# Two Helices on a Ferredoxin-Type Domain

The target is a 2Fe-2S ferredoxin-type domain-containing protein from Gammaproteobacteria.

Target sequence: MPEIQFQGNSYSLDEKENLLDGLLRQHARAPYSCRAGVCHSCMLRVTAGCVPTEAQSSLTAEQIKKGYILTCQTRVSESLSLALPTRDEVPGVITDLTPVSSTEVTIKVSTRLPFEVSVGEHITLVSNEGFEASYPVADFNEDIQTLECTITRSAGGSPFSIWIHSEAAIGDRLMVIKNG

Starting binder sequence: DLLEQLEKNLIENIELYERAKKAFKSGSEEAREDLRFRMRNLIWAIASYIKLVRELREAKAAANQ

The two are predicted to dock like this:
């Protein structure tokens, strides 16, 4: 039986059992949402054992290099050690977009994993298309892991600011990177 | 289908969050961390559902052009 190490605990799974399901039935605090490989909420990093490449089909080359897998897309065949993604960059989701003026939109972003940041600290936001820009954090609610930024659209503004002001909507994914 | 999967996951996460909220009586650190974990799962389940519904509505509108 494959043994899965996660957060200091060992979980025994049946061979070819879905990794996410096996963790959840044993009450592991494994992150997930869609269970269909599209939202990436279930993403964990392999720290020991052979990385199951079938669990990486929708991941970027950088994520593959770091040993990330989607647990909801993994059928275990060998023992693995797993960790949460590194804390210097975390997935985020837009939970609110509020126009403040014709040139300013305030967004709220909920992070998938614990994220520590102070008001006024700069962070980098990266869209799925790879557009990025840095903003100071205007507010942070630790209890719901939600940060707030005001995004200004200037003439000749960055593609990220244009995306926020034109196409971005609640539910859109982005990466949150701590400028450190 | 994907919509049904997201609906089931949303319902499951609502139930898990409600359970964690009931267990958060004394404010122990373990109970607080569990509540935060369940809150993040619920927020992301809601966001995923909203995004999919929006995409389906946009696809339907485009097909009716």
């Amino acid at each position: 039986m494959p043994e899965i190490q996660f957060q200091g605990n060992s979980y025994s799974l049946d061979e070819k059992e879905n990794l996410l399901d096996g963790l959840l039935r044993q009450h592991a605090r494994a992150p997930y949402s869609c269970r269909a490989g599209v939202c990436h909420s279930c993403m964990l990093r392999v720290t020991a054992g052979c990385v199951p490449t079938e669990a990486q089909s929708s991941l970027t080359a950088e994520q593959i290099k770091k040993g990330y897998i989607l647990t909801c897309q993994t059928r275990v065949s060998e023992s693995l050690s797993l960790a949460l993604p590194t804390r210097d960059e975390v997935p985020g989701v837009i939970t609110d977009l509020t126009p403040v003026s014709s040139t300013e939109v305030t967004i709220k972003v909920s992070t998938r994993l614990p994220f520590e940041v102070s008001v006024g600290e700069h962070i980098t936001l990266v869209s799925n298309e790879g557009f990025e820009a840095s903003y100071p954090v205007a507010d942070f609610n630790e209890d719901i892991q939600t940060l707030e930024c005001t995004i200004t659209r200037s003439a000749g503004g960055s593609p990220f600011s244009i995306w926020i002001h034109s196409e971005a909507a609640i539910g859109d994914r982005l990466m949150v990177i701590k400028n450190g | 289908d994907l919509l049904e999967q997201l609906e089931k996951n949303l319902i499951e996460n609502i139930e898990l969050y409600e359970r964690a909220k009931k267990a958060f009586k004394s404010g122990s650190e373990e109970a607080r961390e569990d509540l935060r974990f369940r809150m993040r799962n619920l927020i992301w389940a809601i966001a995923s559902y909203i995004k999919l519904v929006r995409e389906l509505r946009e696809a339907k509108a485009a097909a009716n052009q």

None of this has been tested at the bench: the structures are modelled, and every change in binding is a model's prediction.

## The middle of helix 2

What happens when three neighbors in the binder's second helix change together, as R40D, N41S and S48W? The trial comes out far behind in the prediction, and the starting design stays the parent. In the parent, R40 lies near the target's R112, a like charge, and also touches P114 and Q145. N41 hydrogen-bonds to R112, and S48 to S33 and R173. With the substitutions, the model finds no placement it trusts. Aspartate should suit R112 better on charge alone, so the trouble may lie elsewhere; tryptophan is far bulkier than the serine it replaces, though the trial cannot separate the three.

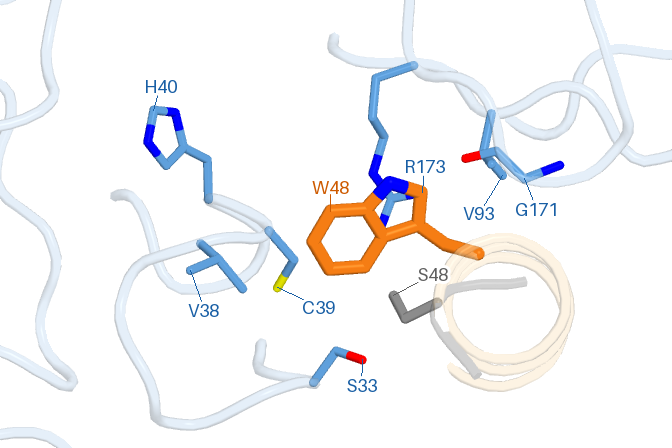
S48W laid onto the parent's pose, with the old side chain in gray, the new one in orange and target residues including S33, V38, C39 and R173 in blue. Each close-up shows one of several predicted models, with close polar atoms joined by dashes; some don't hold up in repeat predictions, and the text doesn't count them.

Can the same helix take M39I, A47P and E55K? By the model, this version is much less likely to bind, and the parent is kept. M39 rests on the target's I144 and A47 on V93, while E55 has no steady partner. Again the predicted complex loses its definition. Proline tends to break a helix when placed in its middle, which makes A47P the natural suspect, but it did not act alone.

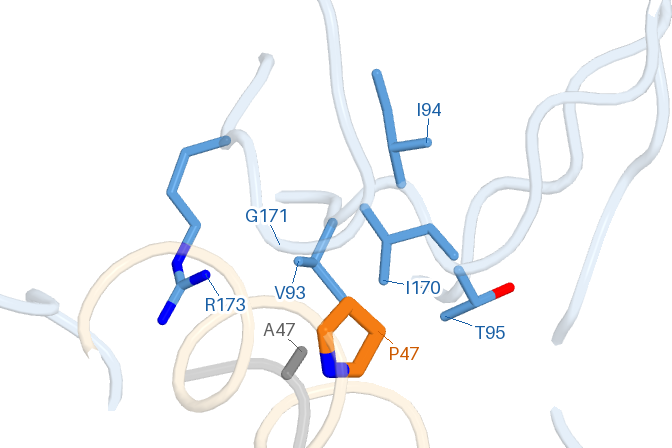
A47P laid onto the parent's pose, near V93, I94, T95 and G171 of the target.

## From the start of helix 1 to the end of helix 2

Do substitutions at the fringes matter? This trial combines Q5H near the start of helix 1 with M39I and E58K in helix 2. The prediction hardly moves, and the parent stays as it was. H5 grazes C34, R35 and A36 on the target just as Q5 did, I39 keeps the contact with I144, and residue 58 touches nothing steadily before or after. W44 picks up a contact with S41, with no visible benefit. Since M39I is tolerated here, it looks an unlikely sole cause of the previous trial's failure.

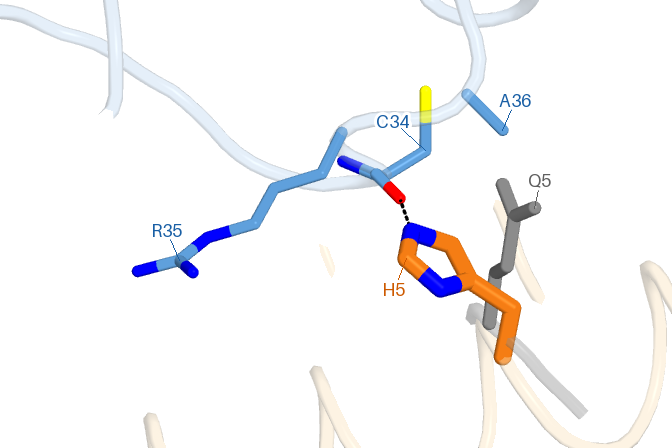
Q5H beside C34, R35 and A36 of the target.

What if the large side chains facing R112 are trimmed, with R40A and W44F, while A62L changes the far end of helix 2? This trio is more likely to bind, by the model, and becomes the new parent. A40 now rests against R112, where R40 had placed a second positive charge; removing that clash of charges may help. F44 keeps its contacts with P91, G92, V93, T111 and R112, loses R173 and gains S110, and its backbone now hydrogen-bonds to S33. Elsewhere, F37 gains P31 and N9 no longer packs against S33. L62 touches nothing steadily, and the gain belongs to the trio as a whole.

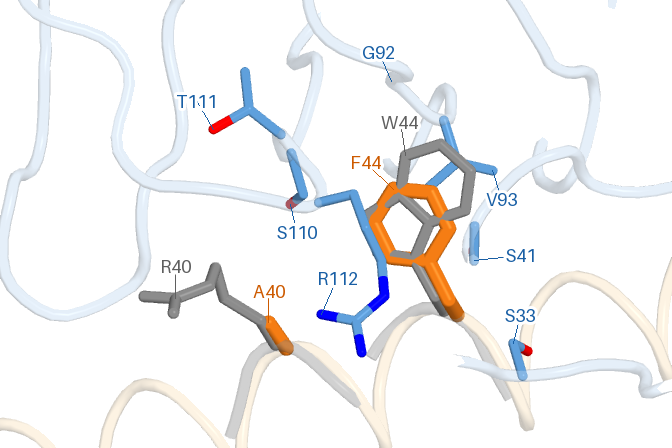
W44F and R40A facing S33, S41, V93, S110 and R112 of the target.

Can helix 1 offer a larger side chain with L6Y, while K51R and E55K alter the later part of helix 2? The modelled interface improves, and all three substitutions are carried forward. L6 touched only C34; Y6 reaches C34 and A36, perhaps because its ring is larger. R51 does what K51 did, packing on G171 and pairing its positive charge with D172. K55 has no steady contact, and its presence here suggests that E55K alone did not sink the earlier trial with A47P. I43 also gains I144, while S48 loses its hydrogen bond to R173.

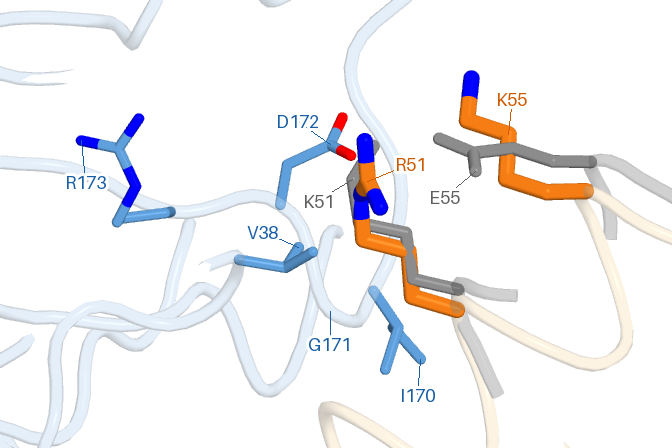
K51R and E55K near V38, I170, G171, D172 and R173 of the target.

## The aromatic contacts around C34 and V93

Would a still larger ring at position 6 do more? Here Y6W comes with F37V and M39W, both in helix 2. The trial falls far behind in the prediction, so the parent does not change. W6 keeps C34 but exchanges A36 for V38, and W39 still packs on I144. The clearest loss is at position 37: F37 covered R29, A30 and P31, whereas V37 only brushes R29 and L113, as might be expected of a smaller side chain. Contacts from N41 to S33, I43 to I144 and I50 to I170 vanish too.

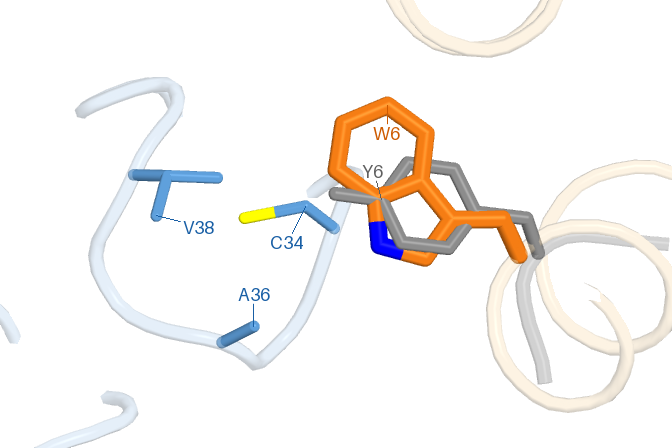
Y6W beside C34, A36 and V38 of the target.

How do the aromatic positions respond to added polarity, with Y6N, F37Y and F44Y? Badly: the trio is much less likely to bind, by the model, and is dropped. Before the change, Y6 sits on C34 and A36, F37 on R29, A30 and P31, and F44 on a broad patch from S41 through P91, G92 and V93 to S110, T111 and R112. Afterwards no reliable arrangement remains. Both phenylalanines gain a polar hydroxyl where they were packed against the target, which may be costly, but Y6N is an equally possible cause.

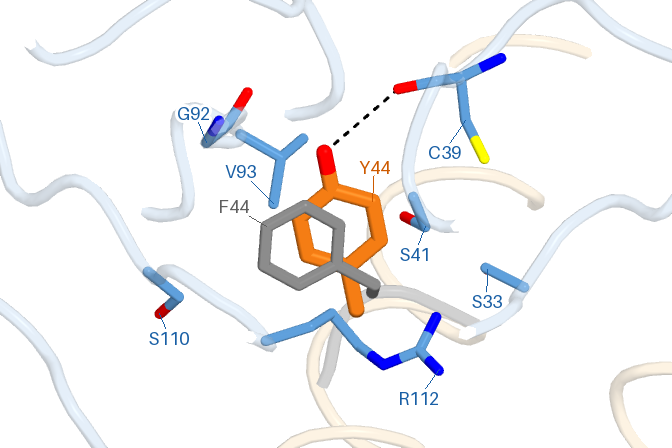
F44Y among S33, S41, V93, S110 and R112 of the target.

Could D34N, I43Q and A45T trade charge and greasy surface for hydrogen bonds along helix 2? The modelled interface deteriorates sharply, and the parent stands. D34 had a salt bridge with R29; neutral N34 has no steady contact. Q43 does find hydrogen bonds, to the backbone of I144 and to T146, in place of I43's packing on I144. A45's backbone hydrogen bond to S33 disappears. The binder also shifts, giving F24, F37 and A40 new contacts with D143, L113 and Q145 while Y6 lets go of C34 and A36. Losing the charge pair with R29 is one plausible cost among several.

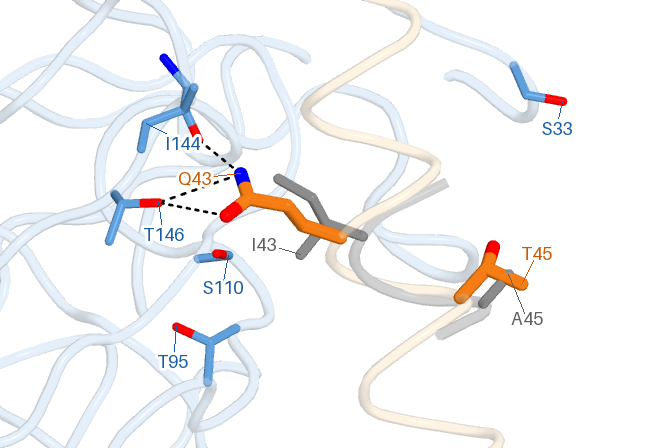
I43Q and A45T near S33, T95, S110, I144 and T146 of the target.

What remains if position 44 has almost no side chain? F44A is tried alongside L2R and R51Y. The result is far behind the parent in the prediction and is not kept. A44 merely skims S33, S41, S110 and R112, leaving the patch around G92 and V93 that F44 covered; alanine is simply too small to fill that space. Y51 packs on V38 and G171 but gives up the salt bridge with D172, while R2 only grazes V38. R36 loses its salt bridge with E142 and A47 its contact with V93, so the damage is spread widely.

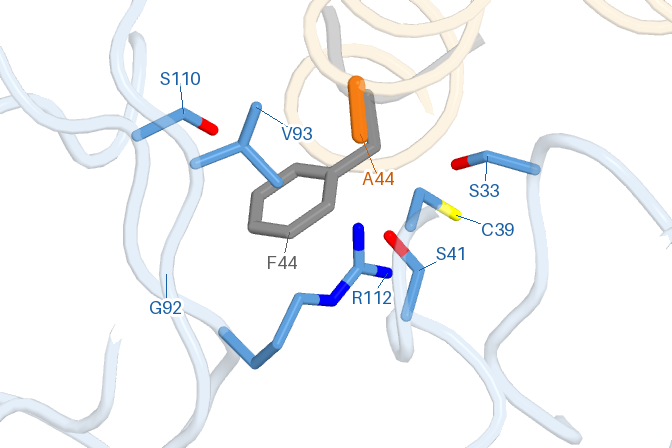
F44A facing S33, S41, G92, V93 and R112 of the target.

## Around R112 and the acidic loop

Can the region by R112 hold a big ring? A40W is combined with R36H, one turn earlier in helix 2, and N9E in helix 1. This version is much less likely to bind, by the model, and the parent remains. N9 had hydrogen bonds to R35 and to the backbone of S33 and C34; R36 had a salt bridge with E142; A40 held R112 through its own backbone. None of this survives in a trustworthy arrangement. Tryptophan may be too bulky where alanine sits close to the target, though R36H also gives up a dependable positive charge.

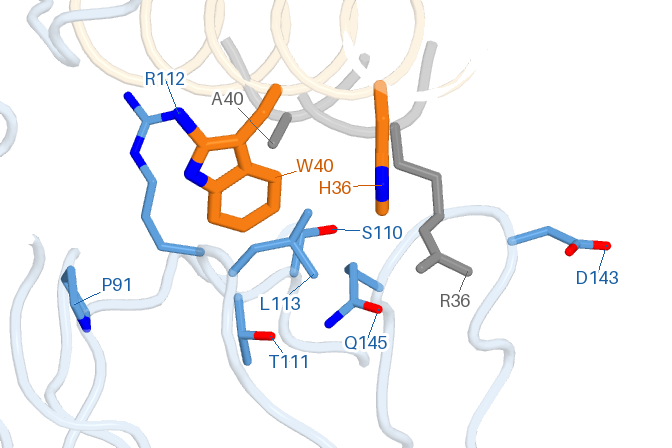
R36H and A40W near R112, L113, D143 and Q145 of the target.

Does tryptophan work at position 44 now that its surroundings have changed? F44W restores the starting residue, together with N13H and R36H. The prediction drops a long way, and the trio is discarded. W44 keeps nearly all of F44's contacts, missing only S110, and H13 even adds S33 to N13's contact with Y32. H36, however, just skims E142, D143 and Q145 where R36 had a salt bridge and packing. Histidine is mostly neutral at ordinary pH, so weaker attraction to the acidic loop is a reasonable suspicion.

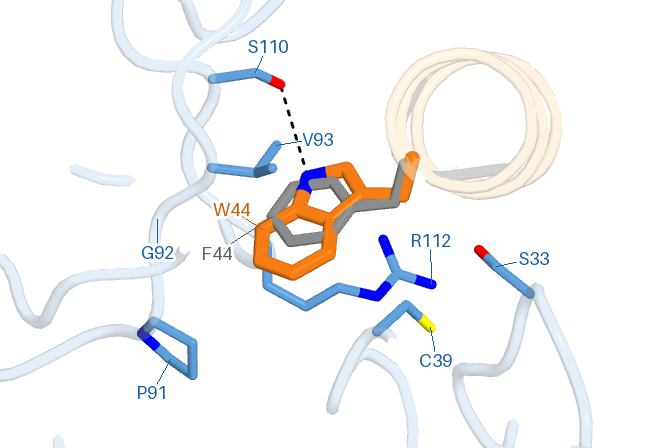
F44W among P91, G92, V93, S110 and R112 of the target.

## Helix 1 beside the S33 loop

Can helix 1 use a greasy ring at position 13? The trial joins N13F to S26E and V53I. It comes out ahead in the prediction and becomes the parent. N13 packed on Y32; F13 packs on S33 and C34 instead, and its larger hydrophobic surface may account for some of the gain. E26 and I53 have no steady contacts. The rest of the interface rearranges: F24 gains D143, R36 gains a hydrogen bond to Q145 and F37 gains L113, while Y6 loses both C34 and A36 and N9 its bond to the backbone of C34.

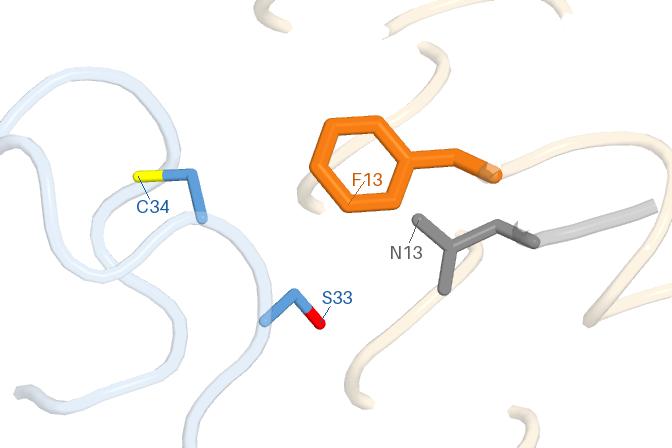
N13F with the old binder laid onto the new pose, beside S33 and C34 of the target.

## Arginines and polar anchors of helix 2

Is R54 replaceable by a greasy residue? R54I is tried with Y17K in helix 1 and R38Y in helix 2. The modelled interface deteriorates badly, and the parent is retained. R54's side chain hydrogen-bonds to the backbone of I170, something isoleucine's cannot do. Y17 only skimmed I144 and R38 had no steady contact, so R54I is the likeliest culprit, although the complex becomes too uncertain to show which loss matters.

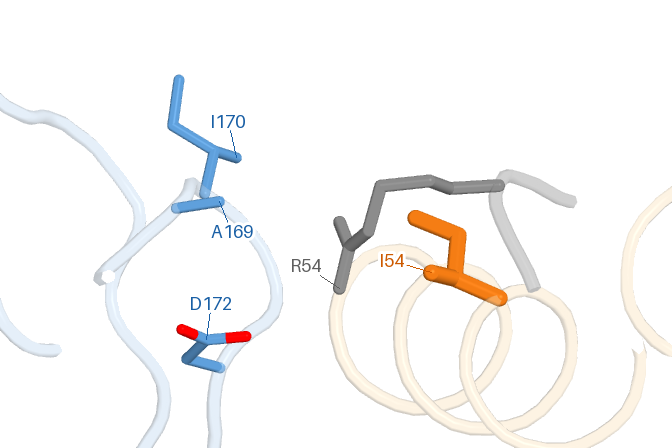
R54I near A169, I170 and D172 of the target.

What if N41 becomes aromatic? N41F is paired with R36H and F24Y. Once more the trial is much less likely to bind, by the model, and nothing is carried forward. N41 touches P31 and S41, hydrogen-bonds to R112, and uses its backbone to hold S33 and S41. Phenylalanine is larger and its side chain cannot replace the bond to R112. R36 was also bonded to Q145 and the backbone of E142, and F24 packed on D143, so any of the three could contribute to the lost arrangement.

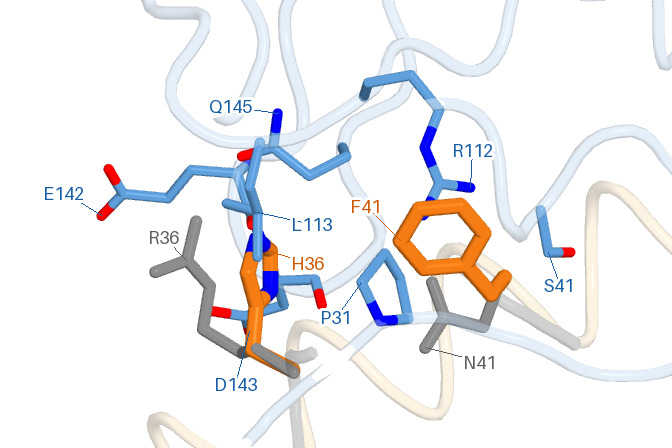
N41F and R36H laid onto the parent's pose, near P31, R112, E142 and D143 of the target.

Can a short polar side chain stand in for R36? R36T is tested with L42K and S48P. The answer is a large predicted loss, and the parent holds. Threonine is uncharged and shorter, so it probably cannot serve the acidic loop as R36 does. S48, meanwhile, packs on V38 and C39 and hydrogen-bonds to R173 and the backbone of C39; proline offers no such side-chain bond and tends to disrupt helices. L42 only grazed S33. The model settles on no clear complex, leaving R36T and S48P both under suspicion.

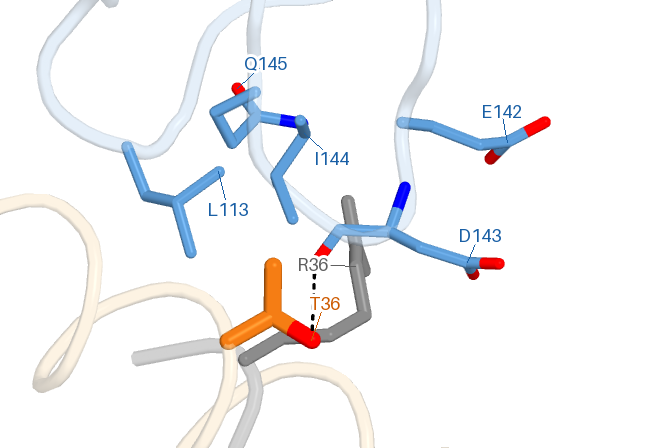
R36T near L113, E142, D143 and Q145 of the target.

## The finished interface

The best design is the parent from the N13F trial. It carries L6Y, N13F, S26E, R40A, W44F, K51R, V53I, E55K and A62L, and is much more likely to bind than the starting design, by the model.

Final binder sequence: DLLEQYEKNLIEFIELYERAKKAFKEGSEEAREDLRFRMANLIFAIASYIRLIRKLREAKALANQ

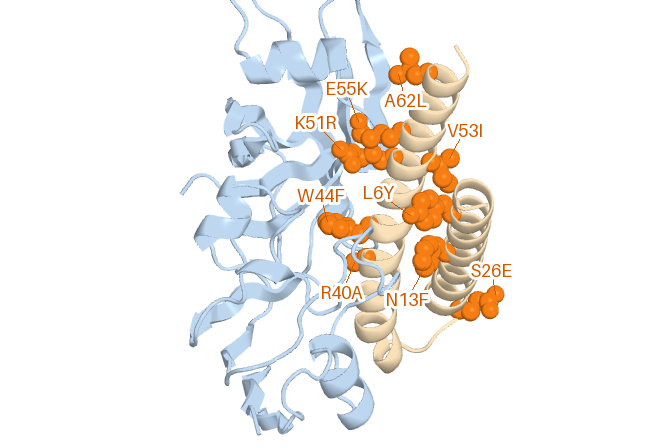
The whole final complex, with the target in pale blue, the binder in pale orange and the side chains that differ from the start as orange spheres.

## What this target wants from a binder

The predictions favor a second helix that does most of the work. At its center, position 44 wants a flat, greasy ring over G92, V93 and R112: phenylalanine is in the best design, while alanine, tyrosine and a return to tryptophan all appear in losing trios. F37 seems to play a similar part against A30, P31 and L113, with valine and tyrosine both in failed trials.

Around that core, small residues suit the close contacts. Alanine is favored at 40, beside R112, and at 47, against V93. S48 and N41 appear to earn their places through size and hydrogen bonding together, since neither bulky nor other replacements fared well there.

Charge matters at the edges. The predictions favor a positive residue at 36 facing E142 and D143, at 51 facing D172, where lysine and arginine make the same contacts, and arginine at 54 near I170. A negative residue at 34 pairs with R29. On helix 1, a greasy ring at 13 is favored against S33 and C34; the case for Y6 is less clear, because its contacts there disappear in the final model.

What to avoid, then, is proline within helix 2, extra bulk near R112, and loss of charge opposite the acidic loop. These remain leanings rather than rules, because every trial changed three residues at once and no single substitution was isolated.